A minibinder against a DUF4365 domain-containing protein

A tryptophan, with its broad indole ring, sat in a helix near the C-terminus of the target, a DUF4365 domain-containing protein from Actinomycetes. Two leucine-bearing loops and a few strand residues made up most of the remaining site for a 77-residue minibinder. All structures and outcomes here came from computation, not from an assay.

Target sequence: MTVADGSPKQKERFSRAWLIAAAAAADFTYEIVTDDERGVDMTVNNGLHGIDFQLKATSKPEIQAGHLVHDLDVRTYDLLRSPLRSAYGVLAVVIVGDDTDTWHQMDADGTHLARSAYFLPLIGMPPTANESTVRLKVPLTNLLTPTAMRMLMDSQAARWSS

Starting binder: NLSDIEVEKLVRETEEAIAETLKKAQTANGSDRWRLYQIAFYRKLYIEALRAGDDETAREAKDRIKRAVRQFERRQQ

Structure prediction before any mutation:
Amino acid sequence: MTVADGSPKQKERFSRAWLIAAAAAADFTYEIVTDDERGVDMTVNNGLHGIDFQLKATSKPEIQAGHLVHDLDVRTYDLLRSPLRSAYGVLAVVIVGDDTDTWHQMDADGTHLARSAYFLPLIGMPPTANESTVRLKVPLTNLLTPTAMRMLMDSQAARWSS
Amino acid sequence: NLSDIEVEKLVRETEEAIAETLKKAQTANGSDRWRLYQIAFYRKLYIEALRAGDDETAREAKDRIKRAVRQFERRQQ
Repeated sequence: MTVADGSPKQKERFSRAWLIAAAAAADFTYEIVTDDERGVDMTVNNGLHGIDFQLKATSKPEIQAGHLVHDLDVRTYDLLRSPLRSAYGVLAVVIVGDDTDTWHQMDADGTHLARSAYFLPLIGMPPTANESTVRLKVPLTNLLTPTAMRMLMDSQAARWSS
Repeated sequence: NLSDIEVEKLVRETEEAIAETLKKAQTANGSDRWRLYQIAFYRKLYIEALRAGDDETAREAKDRIKRAVRQFERRQQ
């Protein structure tokens, strides 16, 4: 049987499941956003504070000088960077393998969701003069883990007390 | 341009609204509590914009409050 790369929709569904698992491990709840929260695919919250994620999935990451490169449309960039957000605006990029059979490996000892995700806080970033897209560079040191989610949640909480 | 007196009035009114919103949140379930806290956060941002004299930001924050409150109220029906 020949195994192929996942479709865009399959990658999207997997990336949401990936983020949900990480959020649960951080003891956060989630909500998939379909309406007026333009530029937000999923929000994660602890009952008081939240993180608003724009979520992208790719099997073909572009890496330059230790950064994952992603072109985000200017409208979504402006929505997520806004200091007027009630939750922390973050871009998350989930990297999946180019063989769907590698995405979720399970055995008696546990499960592995491949591969990894990286994040870039957008909240408070400067406006752009660009008309169409802004090229964002996500540091590969920004590995999205449950600990990183807790750190992002702490950053959002700090906005309330400031 | 709002005068210092007008800003102080709006800030005081909004601080009262925050207190009321947080009081409702104390008895709300998890989902409702989260949404009430988000409304309170928008009100806080409105106050910050008013104090900064940032009229555009204040207008947008006020619009976000209105939308969030309307959405919350619709969910209660």

The binder's second helix supplied most of the starting interface. Its W34 lay against target N45 and G47 through G50, its R35 formed a salt bridge with target E31, and its residues from Y37 to L45 met target L48, L84, S86 and the tryptophan, W160. From the third helix, T57, E60 and R64 gathered around target L84. Each variant was made from the current lead, initially this design, and its mutations were kept only if it ranked higher.

There was reason to expect that Y37A+F41Y made binding weaker. Binder Y37 had rested on target L48, and binder F41 against target S86, R159 and W160. The variant could not be placed reliably. Alanine removes the ring covering the leucine, while tyrosine adds a hydroxyl needing room and a partner, so either could have been responsible.

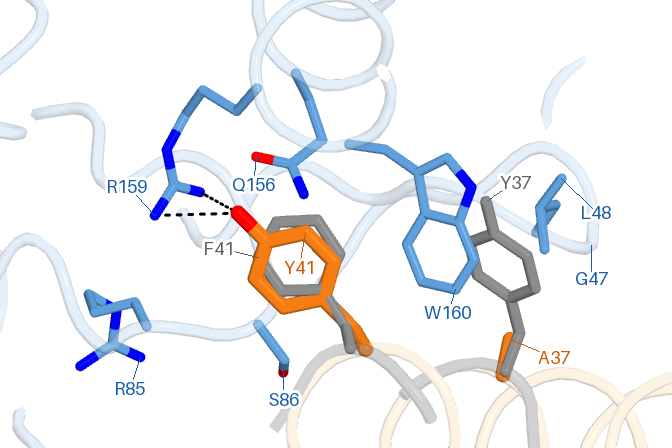
Y37A+F41Y near target L48, S86, R159 and W160, with old side chains in gray, new ones in orange and target residues in blue. Each close-up shows one of several predicted models, with close polar atoms joined by dashes; only those that persist from model to model count as bonds in the text.

Introducing K44I+L45D gave a steep decline in predicted binding. Binder K44 had lain against target W160 and hydrogen-bonded to the backbone of W160 and S162, while binder L45 touched target L84. No dependable complex emerged. Isoleucine cannot make those bonds, and aspartate puts a charge beside a hydrophobic side chain, both plausible costs.

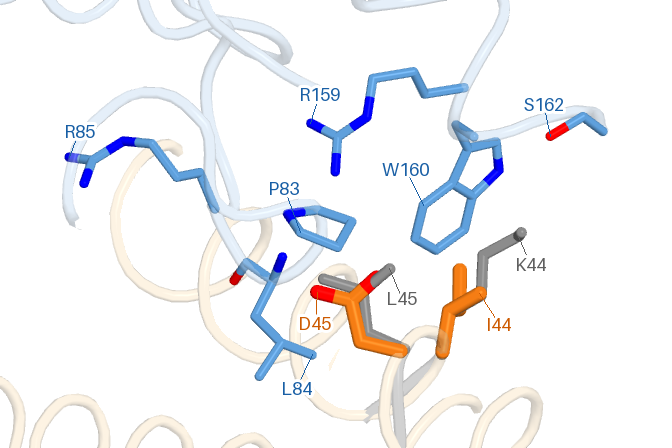
K44I+L45D overlaid on the lead's pose, near target L84, W160 and S162.

Against the current lead, Y42W likely lost heavily on predicted binding. Binder Y42 had both leaned on target S86 and hydrogen-bonded to it, and this mutation alone left the binding mode uncertain. The larger indole, with its donor in a different place, probably fitted poorly against the loop.

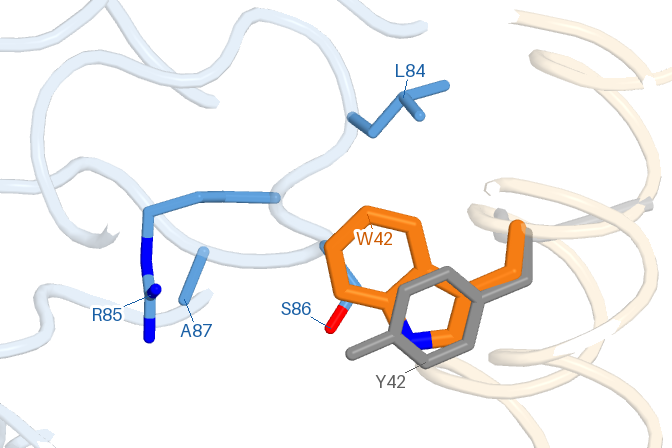
Y42W overlaid on the lead's pose, beside target L84 through A87.

Y37W+T57M was expected to weaken binding greatly. Binder Y37 had covered target L48, and binder T57 had met target L84. Both replacements could suit a leucine chemically, so their extra bulk may have been the difficulty, but there was no trustworthy geometry to confirm it.

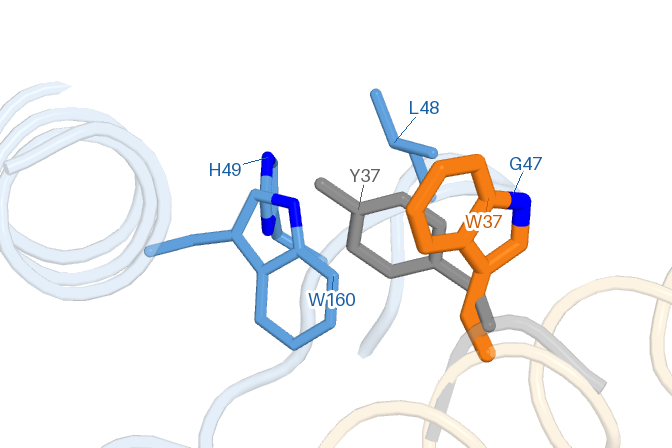
Y37W beside target G47, L48, H49 and W160.

In the Q38N+R64I mutant, predicted binding was sharply diminished. Binder Q38 had bridged two target loops by hydrogen-bonding to the L48 backbone and to S86. Binder R64 had touched target L84, close to the like charge of target R85. The new contacts were unresolved, but any relief of repulsion apparently failed to offset the shorter amide, the loss of arginine's reach, or both.

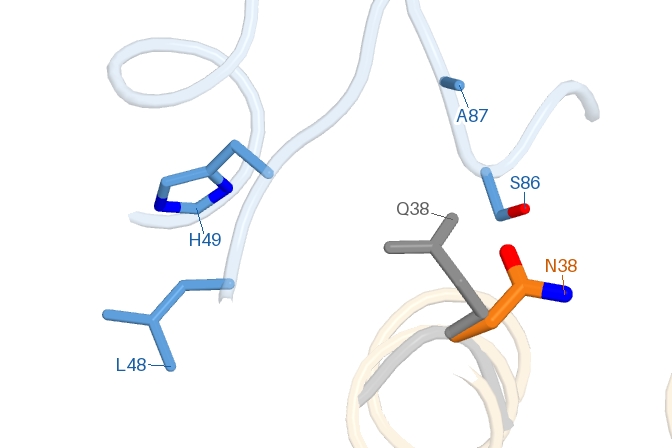
Q38N overlaid on the lead's pose, near target L48, H49, S86 and A87.

There was reason to expect that K44L made binding much weaker. Leucine offered hydrocarbon for target W160 but no amine for the nearby target backbone, and the binder found no convincing placement. This single change suggested that lysine's length or charged tip mattered more than added hydrophobicity.

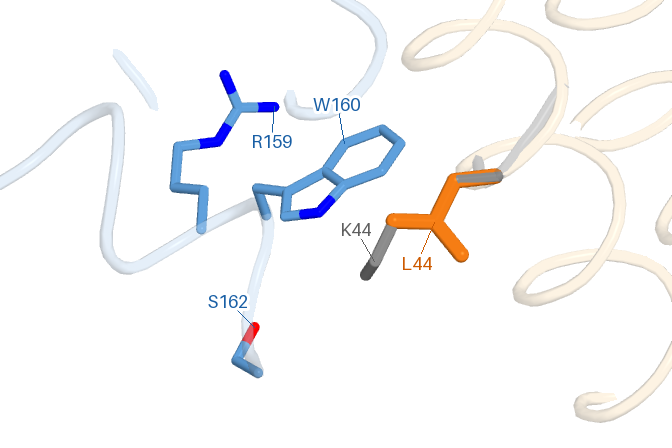
K44L overlaid on the lead's pose, near target R159, W160 and S162.

Introducing A40L+Y42Q brought a large decline in modelled binding. Binder A40 had sat against target W160, and binder Y42 against target S86. Leucine may have been too large for the space beside the indole, although without a reliable structure its effect could not be separated from that of the glutamine.

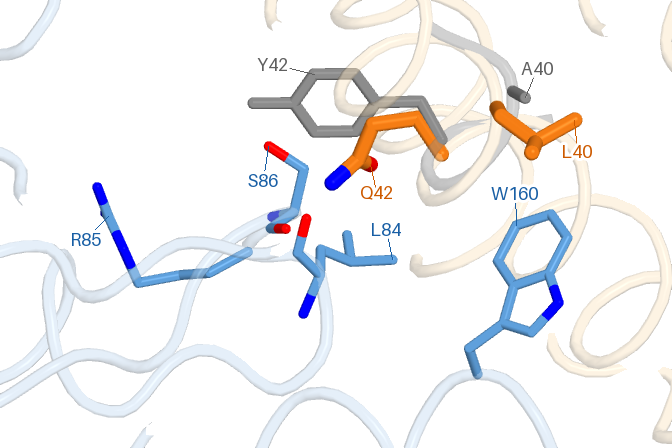
A40L+Y42Q overlaid on the lead's pose, near target L84, S86 and W160.

Against the current lead, Y37M+K44V likely lost by a wide margin in computed binding. The binder gave up the ring on target L48 and the lysine along target W160, and its position became uncertain. Short, branched valine plausibly shared the shortcomings of leucine at binder position 44, and flexible methionine may have added a cost.

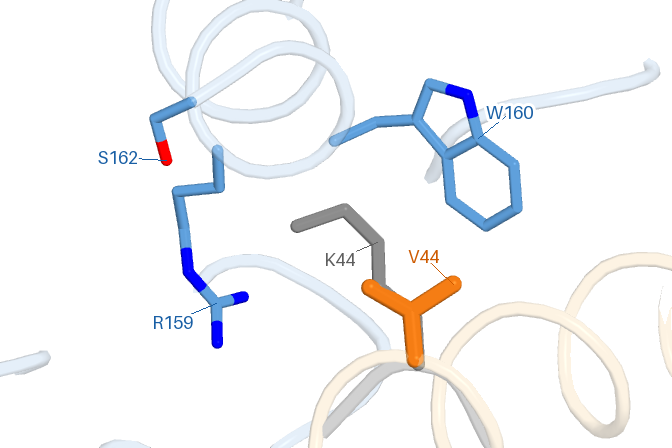
K44V overlaid on the lead's pose, near target R159, W160 and S162.

In the W34Y+Q38S mutant, predicted binding was enhanced, and this variant became the current lead. Binder Y34 kept the tryptophan's contacts with target N45 and G47 through G50, whereas binder S38 lost the glutamine's hydrogen bonds and only grazed target S86. Elsewhere, binder L22 reached target W160, and binder R64 no longer lay close to target R85. The smaller ring or these adjustments may have outweighed the lost bonds, but the contacts did not clearly explain the gain.

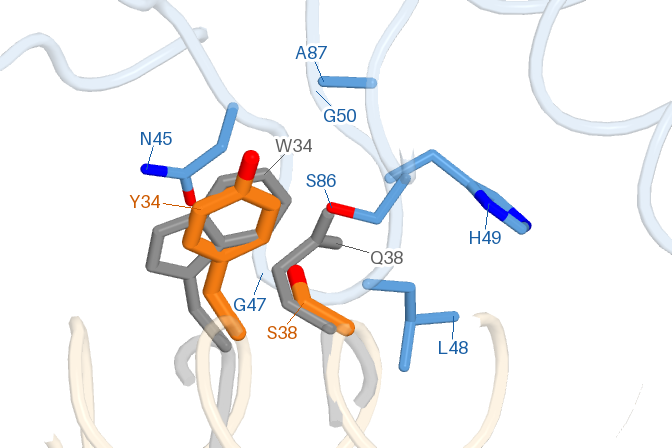
W34Y+Q38S near target N45, G47 through G50, and S86.

Y37V+A40L was expected to weaken binding. In the current lead, binder Y37 touched target L48, H49 and W160; valine no longer reached H49. Binder L40 lost alanine's contact with target W160 and found no steady substitute. The binder shifted, gaining hydrogen bonds from its S31 and S38 to target N45 and S86, respectively, and contact between its Y42 and target R85. However, its L22, Y34 and F41 parted from target W160, L48 and R159, respectively. The new contacts apparently did not repay the lost packing.

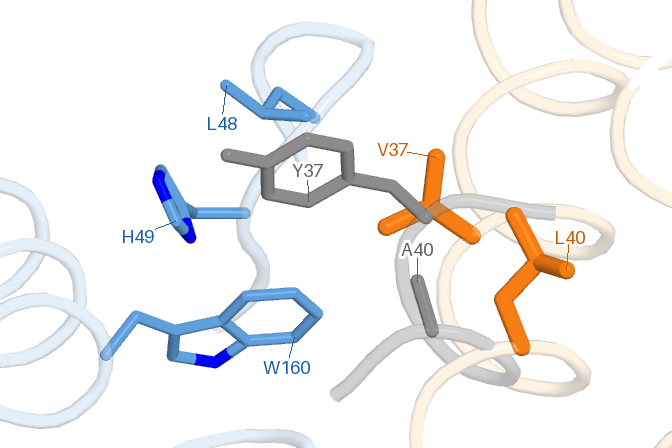
Y37V+A40L near target L48, H49 and W160.

There was reason to expect that F41E made binding far weaker. Binder F41 had nestled among target S86, R159 and W160, and no credible arrangement was found with glutamate. Although the arginine might seem to invite an acid, the site probably favored a flat, nonpolar ring over a carboxylate that is costly to strip of water.

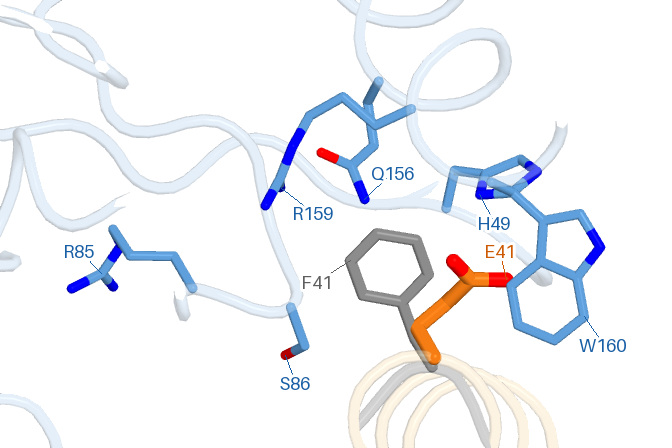
F41E overlaid on the lead's pose, near target S86, R159 and W160.

Introducing R33V+A40T produced a severe decline in predicted binding. Binder R33 had donated a hydrogen bond to the backbone of target G47, which a valine side chain cannot do. Threonine added a polar branch where binder A40 met target W160. Either change might explain why the complex was no longer well defined.

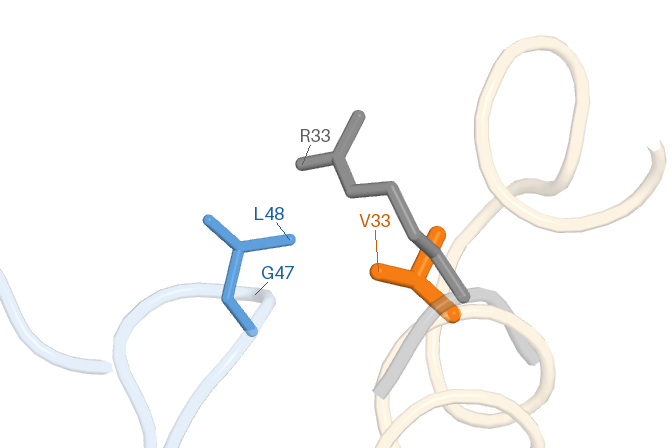
R33V overlaid on the lead's pose, beside target G47 and L48.

Against the current lead, G30R+Y42Q likely won on predicted binding, and both mutations were carried forward. Binder G30 had made no lasting contact, whereas arginine reached target T29, N46 and G47. Binder Q42 still touched target S86 without the tyrosine's hydrogen bond, and binder R64 lost a bond it had been making to the target L84 backbone. The added arginine surface was a plausible, though unisolated, source of the gain. Y42Q was evidently tolerable here, which cast more suspicion on A40L in their earlier pairing.

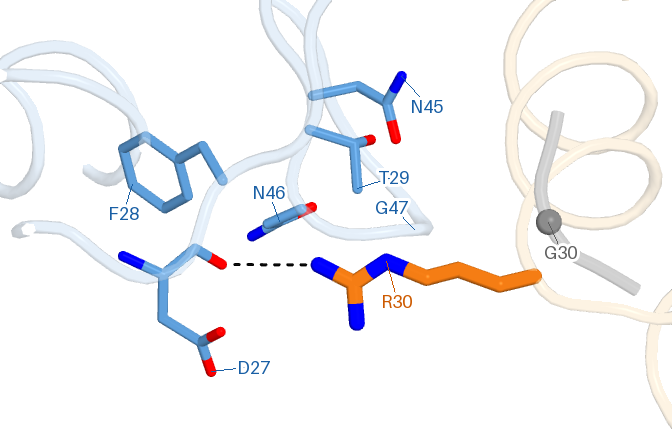
G30R near target D27, T29, N45, N46 and G47.

R30L+F41Y was expected to weaken binding substantially. It removed the binder arginine lying along target T29, N46 and G47 and added a hydroxyl to the ring beside target W160, leaving no secure docking. F41Y had now appeared in two losing variants, which suggested, without proving, that the hydroxyl was unwelcome.

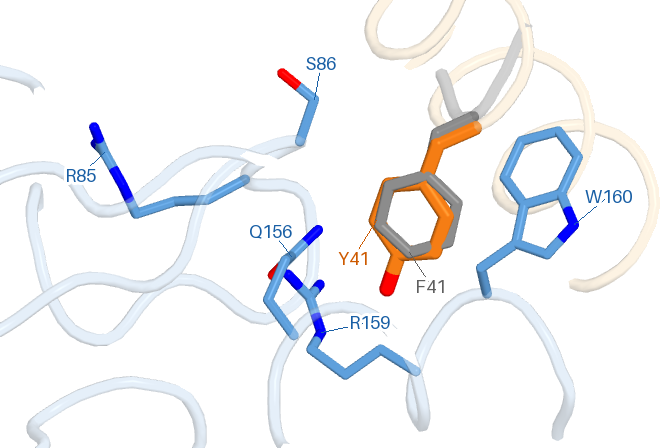
F41Y overlaid on the lead's pose, near target S86, R159 and W160.

In the Y34Q+F41W mutant, computed binding was greatly diminished. Binder Y34 had covered target N45 and G47 through G50, with a main-chain hydrogen bond to G47. The new interface could not be established. Glutamine may have offered that loop too little surface, or tryptophan may have crowded target R159 and W160.

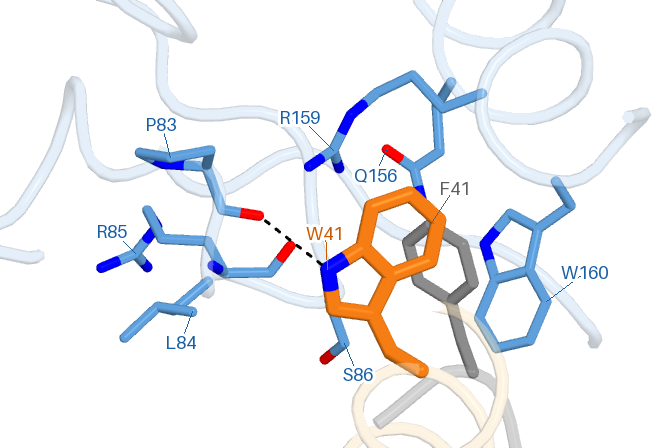
F41W near target L84, S86, R159 and W160.

There was reason to expect that F41M+K44F made binding much weaker. Both original binder residues had touched target W160, with K44 also bonding to its backbone. The variant had no clear binding mode, and a ring at binder position 44 apparently could not make up for losing both the original ring and the amine.

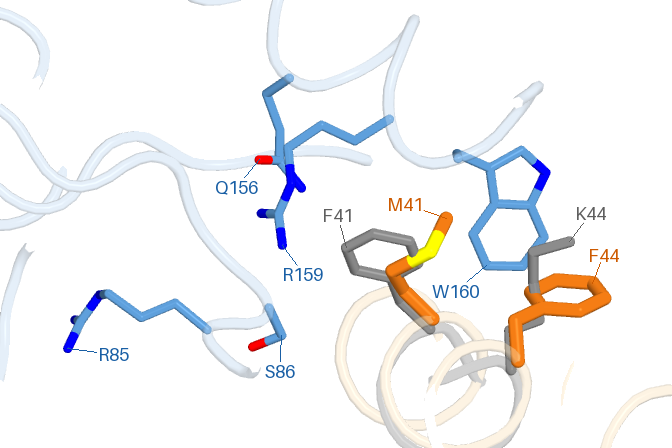
F41M+K44F overlaid on the lead's pose, near target S86, R159 and W160.

Introducing R30E+K44Q led to a large drop in predicted binding. Positive charges disappeared from both ends of the binder's contact helix, near target T29 and W160, and its placement became doubtful. Glutamate may have been repelled by target D27, and glutamine may have been a poor stand-in for lysine, but neither effect was isolated.

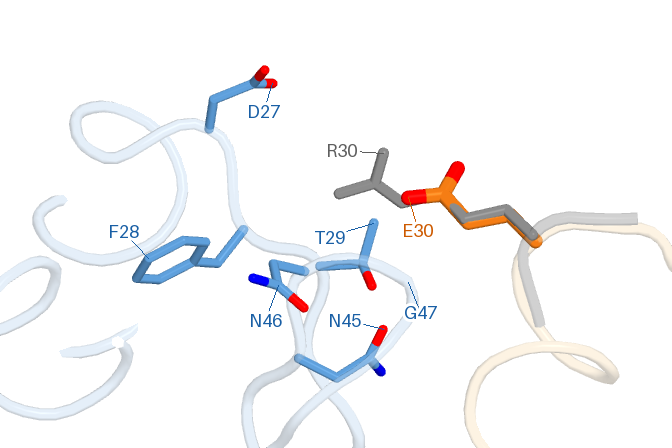
R30E overlaid on the lead's pose, near target D27, T29, N46 and G47.

Against the current lead, S38Q likely won on modelled binding, and it was kept. Where binder S38 had only brushed target S86, glutamine pressed against it and hydrogen-bonded to both S86 and the target L48 backbone. This return to the starting residue suggested that its length was useful for bridging the loops, and that W34Y+Q38S had advanced despite the serine.

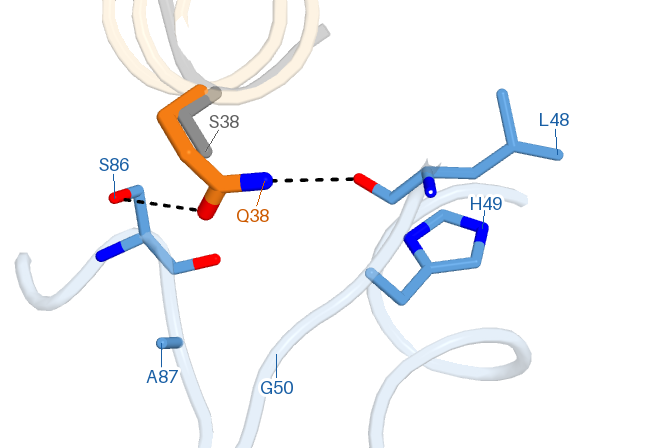
S38Q near target L48, H49, G50, S86 and A87.

The best design overall carried G30R+W34Y+Y42Q and was predicted to bind far better than the start, with a confidently modelled interface.

Final binder: NLSDIEVEKLVRETEEAIAETLKKAQTANRSDRYRLYQIAFQRKLYIEALRAGDDETAREAKDRIKRAVRQFERRQQ

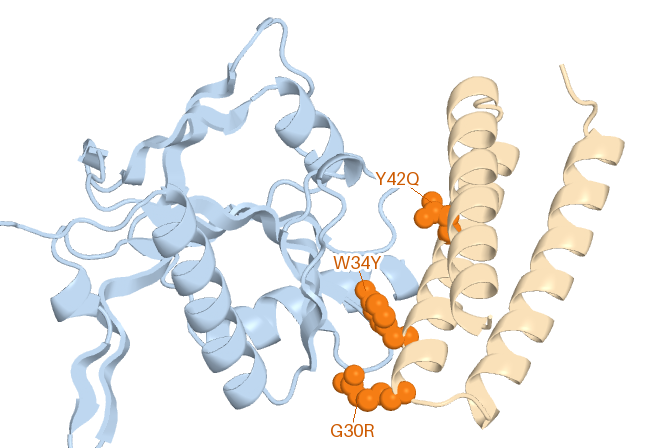
The final complex, with the target in pale blue, the binder in pale orange and the side chains of G30R+W34Y+Y42Q as orange spheres.

The predictions favored a binder whose second helix fitted closely around target W160, with a small alanine at position 40, phenylalanine at 41 and lysine at 44. That lysine retained its packing but not its hydrogen bonds in the final model, so its value may have lain in shape or charge. Along the target loop around L48, the preferred binder residues were tyrosines at 34 and 37, with Q38 bridging to target S86. Long polar side chains completed the helix's face: binder R30 hydrogen-bonded to target T29 and N45, binder R33 and Q42 to the backbones of target G47 and L84, respectively, and binder R35 paired with target E31. Binder L45, T57, E60 and R64 surrounded target L84.

The clearest things to avoid in the binder, each tested alone, were glutamate at 41, tryptophan at 42, leucine at 44 and, less severely, serine at 38. Paired mutations also argued, less decisively, against enlarging its A40, replacing its Y37, substituting other rings for its F41, putting an acid at 45 or removing its arginines at 30 and 33. Overall, the predictions favored moderately sized rings on the target's nonpolar surfaces and polar side chains long enough to reach its loop backbones.